The starting design was a 70-residue minibinder that laid two helices against adenylate kinase from Bacillales.

Target sequence: MNIVLVSEAASGKDFTSDILTNLYGYTRYAFADEVKEVAARLFPDKYNEIIKDRKLLQEIGTKMREIDPEVWIKTLFRKIDSVKELNYKGGYAQEVIVVTDCRLPNEYEALKKAGYTFIRIVADEDVRKQRMIDRGDIFTDDDLKHHTESFYDTFECDYVIENNETEDELKSEVDRVFNAMKHKES

Starting binder sequence: SEREREERNRERRYQIRVLRQLIQQLQHNLYNLQHSPEAGSPRVQERIRQPKANIKAYRRILREIQAELQ

Here is the predicted structure of the unmutated complex.
């Protein structure tokens, strides 16, 4: 019952991921974490515990995809498969996985082919903007364009969660979708 | 061959990095569960068992891999 979360900024994807990991026993994976590992290893002066050079991450992500468009997909699946093997050999339970940052068509296709369930987290633009303001986030029209230039609108999702209300309502929506997924697999 | 030994050690170092990341994630999850307002509930108490067991298992595997590293 592996899951992919798809959302625009400030739609509540991070909080939804926390619900899944804390209350439903999910393990969180992200393509961006693979990029961060490369950045920290090869460019420790620019990416470490103190310095978080976002432009470097974007460049590494892009440049490596120019070499191999599948590189981050392969790297993430290698990690997931390595853990699967360790658990199998040790006689331990397998992970239930949530991937939190699917953005590109080939990422979508690979996760879809691997049988992941896609959940879209949506919130109204006004709600999202107010959440950014309440958090003290600084954003521009370019920040909004960057998010809206993702391919996420083109992905076919199995479930949609609207997150315009309270934290408790979001927890209820996650529970509804989780139970629906459980019934389908039975 | 020496190439095969180096590849095995590279794989072991990779596995060590992955296990440390998983343990850290599980420790974070365990902390959140134990300090949740619902920590006394049967659901949260049942959920605490899995990350505790997984941390123990991954620490054991980690120690075994570290002992084999050359």
């Amino acid at each position: 019952m592996n899951i992919v979360l798809v959302s625009e900024a400030a739609s509540g994807k991070d909080f939804t991921s926390d619900i899944l990991t804390n209350l439903y026993g999910y393990t969180r994976y992200a393509f961006a974490d693979e990029v961060k590992e490369v950045a920290a290893r090869l460019f420790p002066d620019k990416y470490n515990e103190i310095i978080k050079d976002r432009k470097l991450l974007q460049e590494i992500g892009t440049k490596m995809r120019e070499i191999d468009p599948e590189v981050w997909i392969k790297t993430l699946f290698r990690k997931i498969d390595s853990v699967k093997e360790l658990n199998y050999k040790g006689g331990y339970a397998q992970e239930v996985i949530v991937v939190t940052d699917c953005r590109l068509p080939n990422e979508y296709e690979a996760l879809k082919k691997a049988g992941y369930t896609f959940i879209r987290i949506v919130a109204d633009e006004d709600v999202r903007k107010q959440r950014m303001i309440d958090r003290g986030d600084i954003f521009t029209d370019d920040d909004l364009k960057h998010h809206t230039e993702s391919f996420y609108d083109t992905f076919e999702c199995d479930y949609v969660i609207e997150n315009n209300e309270t934290e408790d309502e979001l927890k209820s929506e996650v529970d509804r979708v989780f139970n629906a997924m459980k019934h389908k697999e039975s | 061959s020496e190439r095969e030994r180096e590849e095995r050690n590279r794989e072991r170092r990779y596995q060590i990095r992955v296990l440390r990341q998983l343990i850290q994630q599980l420790q974070h999850n365990l902390y959140n569960l134990q300090h949740s307002p619902e920590a006394g509930s049967p659901r949260v108490q049942e959920r605490i068992r899995q990350p505790k067991a997984n941390i123990k298992a991954y620490r054991r595997i980690l120690r075994e891999i570290q002992a084999e590293l050359q």

Helix 1 supplied most of the interface. Its E11 formed a salt bridge with target R78, while Y14, Q15, V18, L19 and L22 lay along the target helix carrying R78, K79, V83 and L86. Binder Q21 hydrogen-bonded to target E37 and K79, Q25 met the target strand at T27 and R28, and N29 and L33 rested on target T21 and N22. From helix 2, R47 reached target L23 and Y24, Y58 hydrogen-bonded to target N87, and A57 and I61 sat against target loop residue Y92.

All structures and binding outcomes here were computed from models, and none was measured. Each candidate was built on and compared with the current lead, initially the starting design.

## Candidate 1: Q15N, R17F, I61M

With Q15N, R17F and I61M, predicted binding was weaker. In helix 1, N15 still touched target L86, and F17 exchanged an unfavorable approach to target R41 for packing against E37. In helix 2, M61 reached target L86 as well as Y92. However, binder E11 lost its salt bridge to target R78, which may have outweighed those gains.

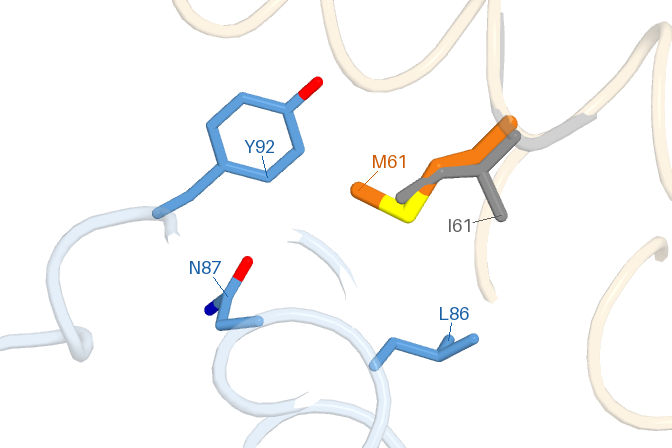
I61M near target L86, N87 and Y92, with the old side chain in gray, the new one in orange and target residues in blue. These views use one predicted model apiece and draw its polar contacts as dashes; the discussion ignores those that don't recur across predictions.

## Candidate 2: N29Q, L33E, R47Y

Computed binding went down sharply with N29Q, L33E and R47Y. Q29 and E33 only grazed the target around T21 and N22, where their predecessors had packed. Y47 kept contact with target L23 but gave up Y24 and the arginine's backbone hydrogen bond. This end of the interface apparently loosened, though no single replacement could be blamed.

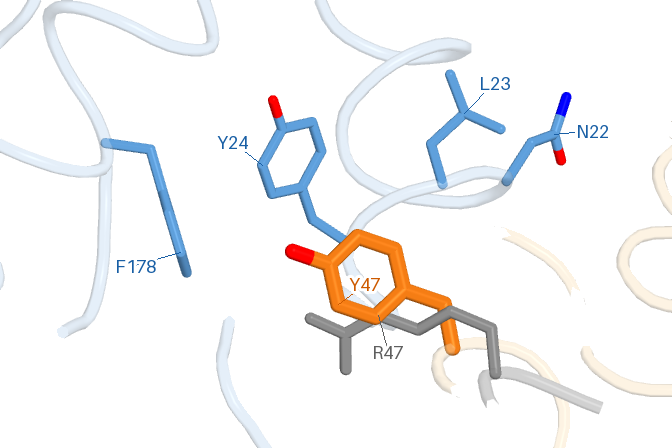
R47Y beside target N22, L23, Y24 and F178.

## Candidate 3: Y14K, N29G, Y58F

Y14K, N29G and Y58F made a far poorer predicted binder, with no reliable docked arrangement. Plausible costs included putting a lysine beside positive target R78 and K79, placing flexible glycine in helix 1, and removing the hydroxyl with which Y58 could bond to target N87.

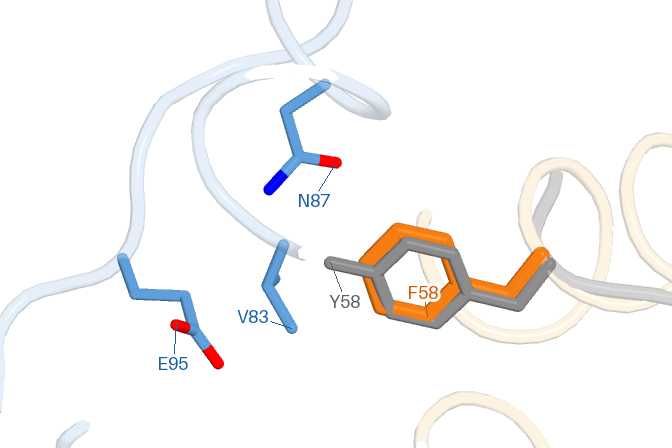
Y58F near target V83, N87 and E95, with the variant superimposed on the earlier design's pose.

## Candidate 4: R43N

R43N alone greatly reduced predicted binding. In helix 2, R43 had only brushed target Y24 and D175, and the shorter asparagine made no consistent contact. Attraction to the acidic D175 may have mattered, but such light contacts did not explain so large a drop.

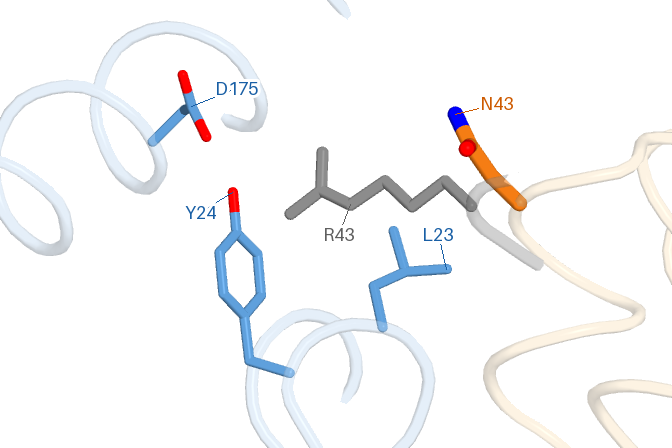
R43N with target L23, Y24 and D175.

## Candidate 5: N32S, L33H, R47K

Predicted binding was much weaker after N32S, L33H and R47K, and the binder could not be placed with confidence. N32 had skimmed target N22, L33 had packed against it, and R47 had engaged L23 and Y24. Changing all three may have disturbed the fit to that helix, even with the charge at binder position 47 preserved.

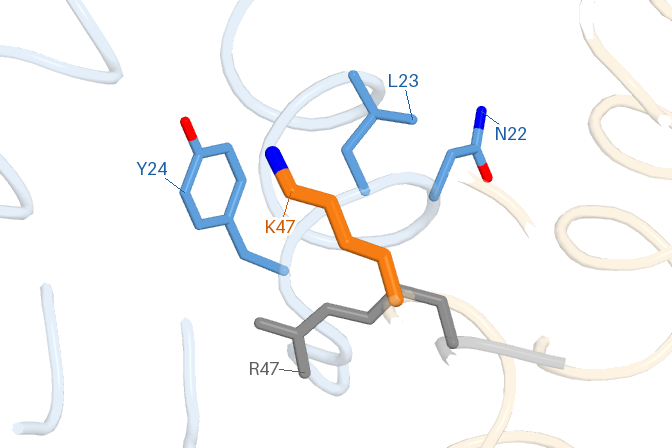
R47K next to target N22, L23 and Y24.

## Candidate 6: Q25N, N29K, A57V

The combination of Q25N, N29K and A57V was predicted to be very damaging and gave no dependable pose. Asparagine might have been too short to reproduce Q25's hydrogen bond to the target R28 backbone. The other replacements added bulk where the binder met target T21 and Y92, and their effects could not be separated.

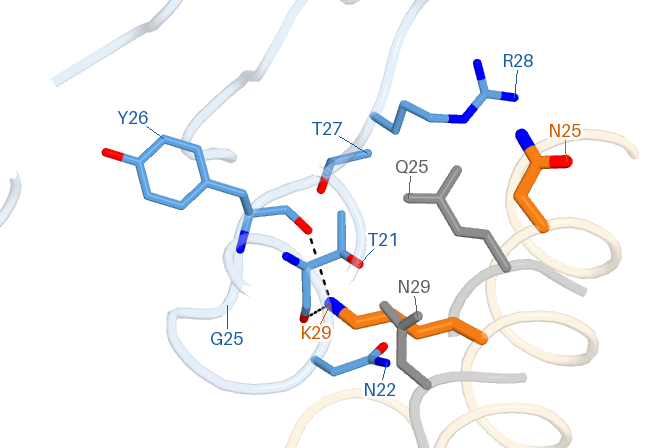
N29K and Q25N beside target T21, N22, T27 and R28.

## Candidate 7: E11Y

E11Y by itself sent computed binding far down, leaving the binder's position uncertain. The glutamate in helix 1 had paired with target R78, and a neutral tyrosine cannot form that salt bridge. The result suggested that this charge pair helped anchor the helix.

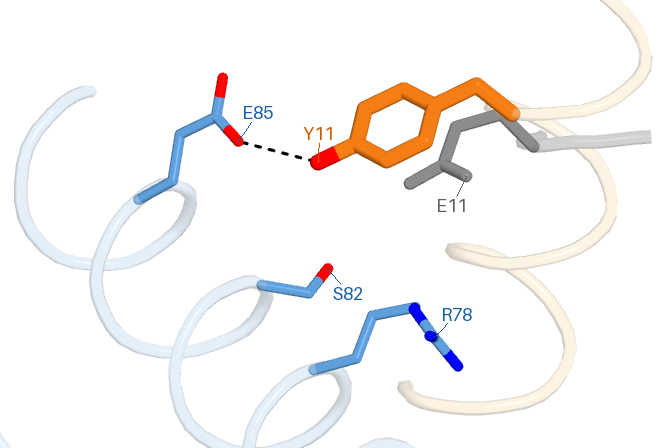
E11Y facing target R78, S82 and E85.

## Candidate 8: E11Y, Y14L, Q15D

Combining E11Y with Y14L and Q15D also reduced predicted binding severely, again without a trustworthy pose. The salt-bridge partner of target R78 was gone, as was the ring that had lain against it, and an acid replaced the glutamine beside hydrophobic target L86. Since E11Y alone had been so costly, this said little about the other two.

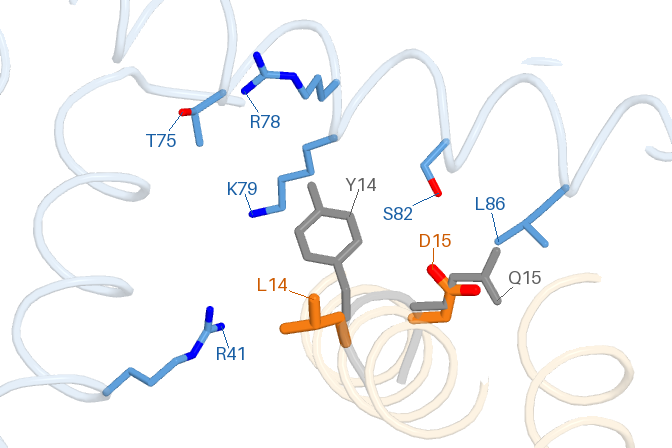
Y14L and Q15D among target R78, K79, S82 and L86.

## Candidate 9: N29D

N29D produced a much poorer predicted binder. Aspartate is nearly the same shape as asparagine, yet it did not maintain the contact with target T21. Binder E11 also lost its salt bridge to target R78, V18 its packing on K79, and Q25 its packing on R28. The new charge may have shifted helix 1 as a whole.

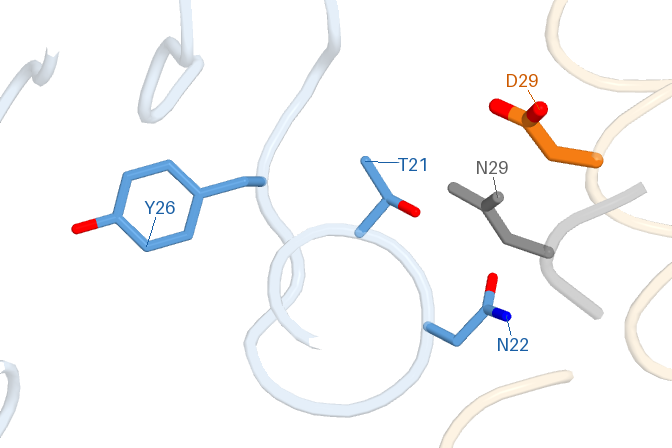
N29D close to target T21, N22 and Y26.

## Candidate 10: R47Q

R47Q left predicted binding essentially unchanged. Glutamine only brushed target L23, losing the arginine's backbone hydrogen bond and its contact with target Y24, while binder I61 gained packing against target L86. The arginine's contacts therefore looked dispensable, or at least readily offset. The replacement was not carried forward.

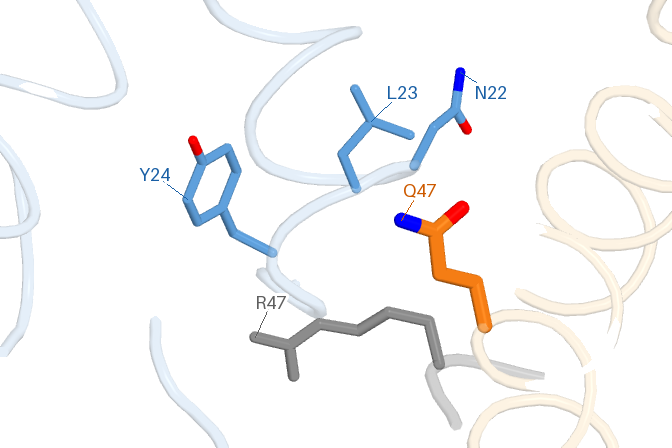
R47Q alongside target N22, L23 and Y24.

## Candidate 11: N29H

With N29H, predicted binding was far weaker. Histidine hydrogen-bonded to target N22 in place of the old packing against T21, and binder Q25 stopped packing against target R28. The larger ring may have unsettled this stretch of helix 1 by more than the new bond could repay.

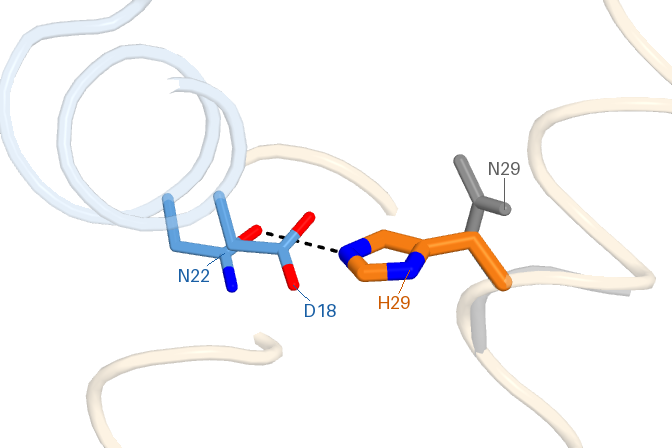
N29H near target D18 and N22, with the old binder overlaid on the new pose.

## Candidate 12: Q25K, N32D, Y58W

Q25K, N32D and Y58W were together predicted to be highly damaging. K25 formed a salt bridge with target D33, but lost the glutamine's backbone hydrogen bond and sat near positive target R28. D32 made no lasting contact, while W58 kept a hydrogen bond to target N87 and packed against V83 and E95.

Binder E38 and R43 also gained salt bridges to target K171 and D175. Disruption at the target strand was a possible cause of the drop, which the added charge pairs did not prevent.

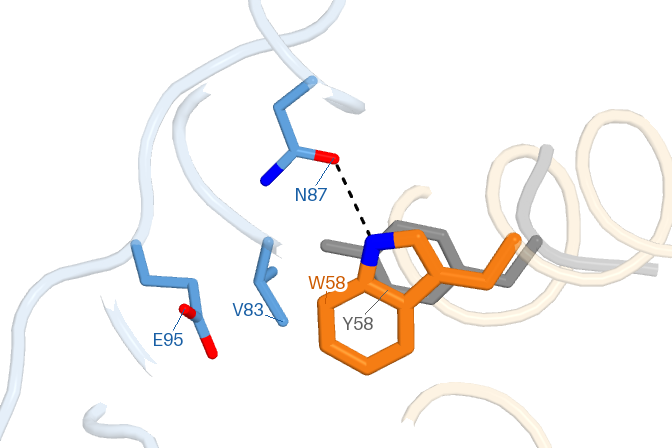
Y58W with target V83, N87 and E95.

## Candidate 13: N29P

Computed binding went down steeply with N29P, and no convincing pose emerged. Proline lacks the backbone NH that a helix uses for hydrogen bonding, so it probably distorted helix 1 near target T21. Like aspartate and histidine, it was a poor substitute for this asparagine.

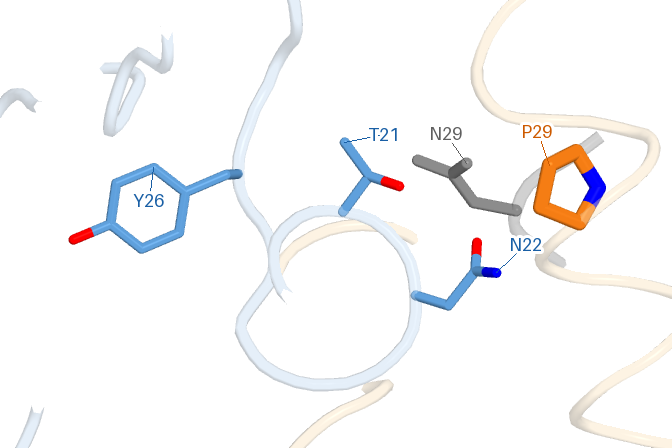
N29P beside target T21, N22 and Y26.

## Candidate 14: L19V, N32K, R47F

Predicted binding was reduced by L19V, N32K and R47F. The shorter V19 hardly reached target L86, K32 found no steady partner, and F47 packed against target F15, N22 and L23. Binder E11 lost target R78 and approached the like-charged E85, while L33 and Y58 lost their packing and hydrogen bond, respectively. The binder seemed to have shifted, trading away established contacts for new ones.

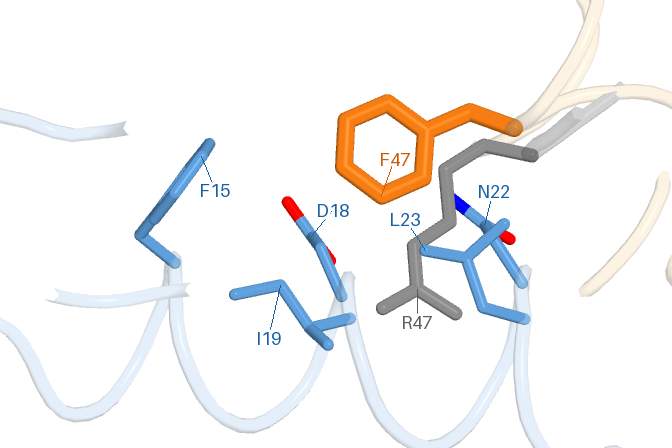
R47F near target F15, N22 and L23, with the old binder superimposed on the new pose.

## Candidate 15: L22A, R43K, I61R

L22A, R43K and I61R gave a far poorer predicted binder whose placement was unresolved. Alanine removed most of the side chain that had covered target V83, arginine brought a charge to the contact with target Y92, and lysine altered the light contact near target D175. Lost hydrophobic packing was a reasonable but unproven explanation.

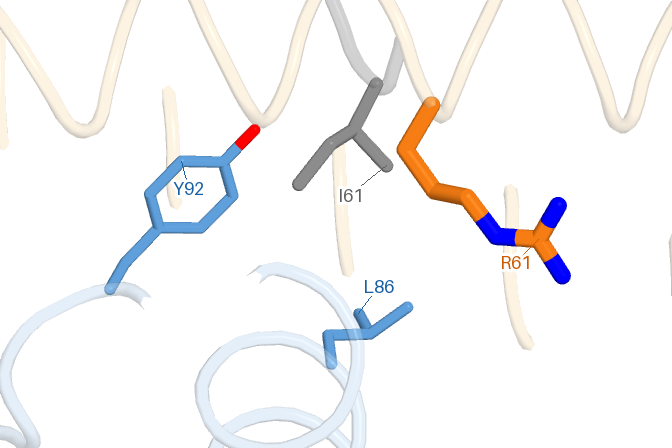
I61R next to target L86 and Y92.

## Candidate 16: L19Q

L19Q made predicted binding much weaker. Glutamine still lay against target L86, and binder I61 and I65 gained contact with it too, so the contacts alone did not explain the loss. Pressing a polar amide against a leucine may have cost water interactions without supplying the same hydrophobic fit.

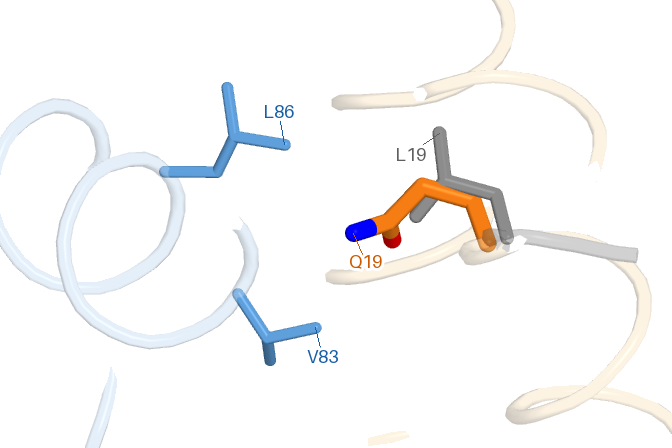
L19Q facing target V83 and L86.

## Candidate 17: Q15K, N54R, A57M

With Q15K, N54R and A57M, predicted binding was improved. In helix 2, N54 had made no consistent contact, whereas R54 hydrogen-bonded to target N87 and the A93 backbone and lay against Y92. M57 continued to pack against target Y92 with a longer side chain. K15 only grazed target E85 and L86, where glutamine had packed against L86.

Fuller engagement of the target loop was the likeliest explanation, although no replacement was tested alone. All three were carried forward as the current lead.

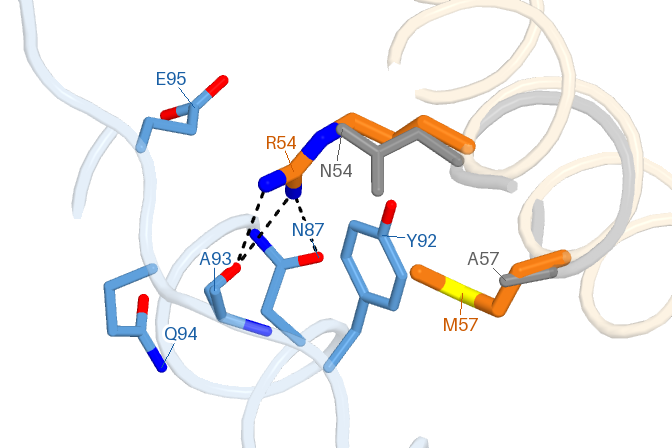
N54R and A57M beside target N87, Y92, A93, Q94 and E95.

## Candidate 18: I61Y

Adding I61Y made predicted binding stronger. In the current lead, I61 had scarcely touched target L86. Tyrosine packed against target L86, N87 and G90 and hydrogen-bonded to N87, suggesting that a large ring with a polar tip suited this partly hydrophobic, partly polar site. Binder R54 and Y58 also gained hydrogen bonds to the target Q94 backbone and E95, respectively. The replacement was kept.

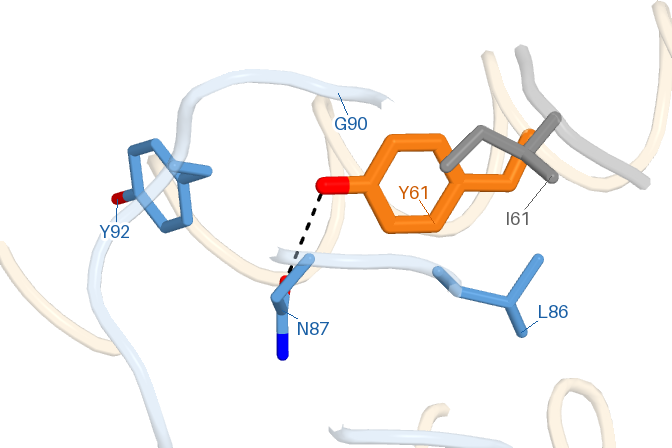
I61Y among target L86, N87, G90 and Y92.

## What the target wants

The best design was candidate 18, carrying Q15K, N54R, A57M and I61Y. It was a far better predicted binder than the start, with a confidently modeled interface.

Final binder sequence: SEREREERNRERRYKIRVLRQLIQQLQHNLYNLQHSPEAGSPRVQERIRQPKARIKMYRRYLREIQAELQ

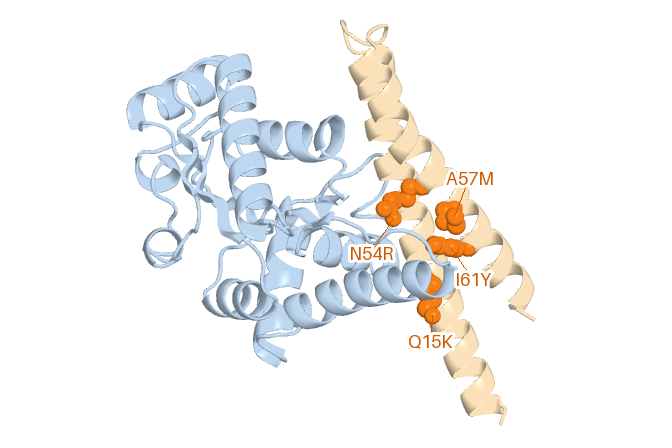
The final complex, with the target in pale blue, the binder in pale orange and side chains that differ from the start as orange spheres.

On binder helix 1, the predictions favored an acid at position 11 for target R78 and leucine at 19 against target L86. They also favored keeping N29, although it was not a prominent contact in the final model. Y14, V18, L22 and the hydrogen-bonding Q21 and Q25 remained in the interface but were never tested singly. K15 ended up paired with target E85, though close to the like-charged K89.

On helix 2, the predictions favored long or aromatic side chains around target L86, N87 and the loop from Y92 to E95: R54, M57, Y58 and Y61, with the clearest evidence for Y61. Position 47 tolerated glutamine, whereas R43 was best left in place.

The changes to avoid were tyrosine at binder position 11, a polar amide at 19 or 43, and aspartate, histidine or proline at 29. New hydrogen bonds or salt bridges did not raise predicted binding in candidates that also gave up helix 1 contacts with target R78 or R28.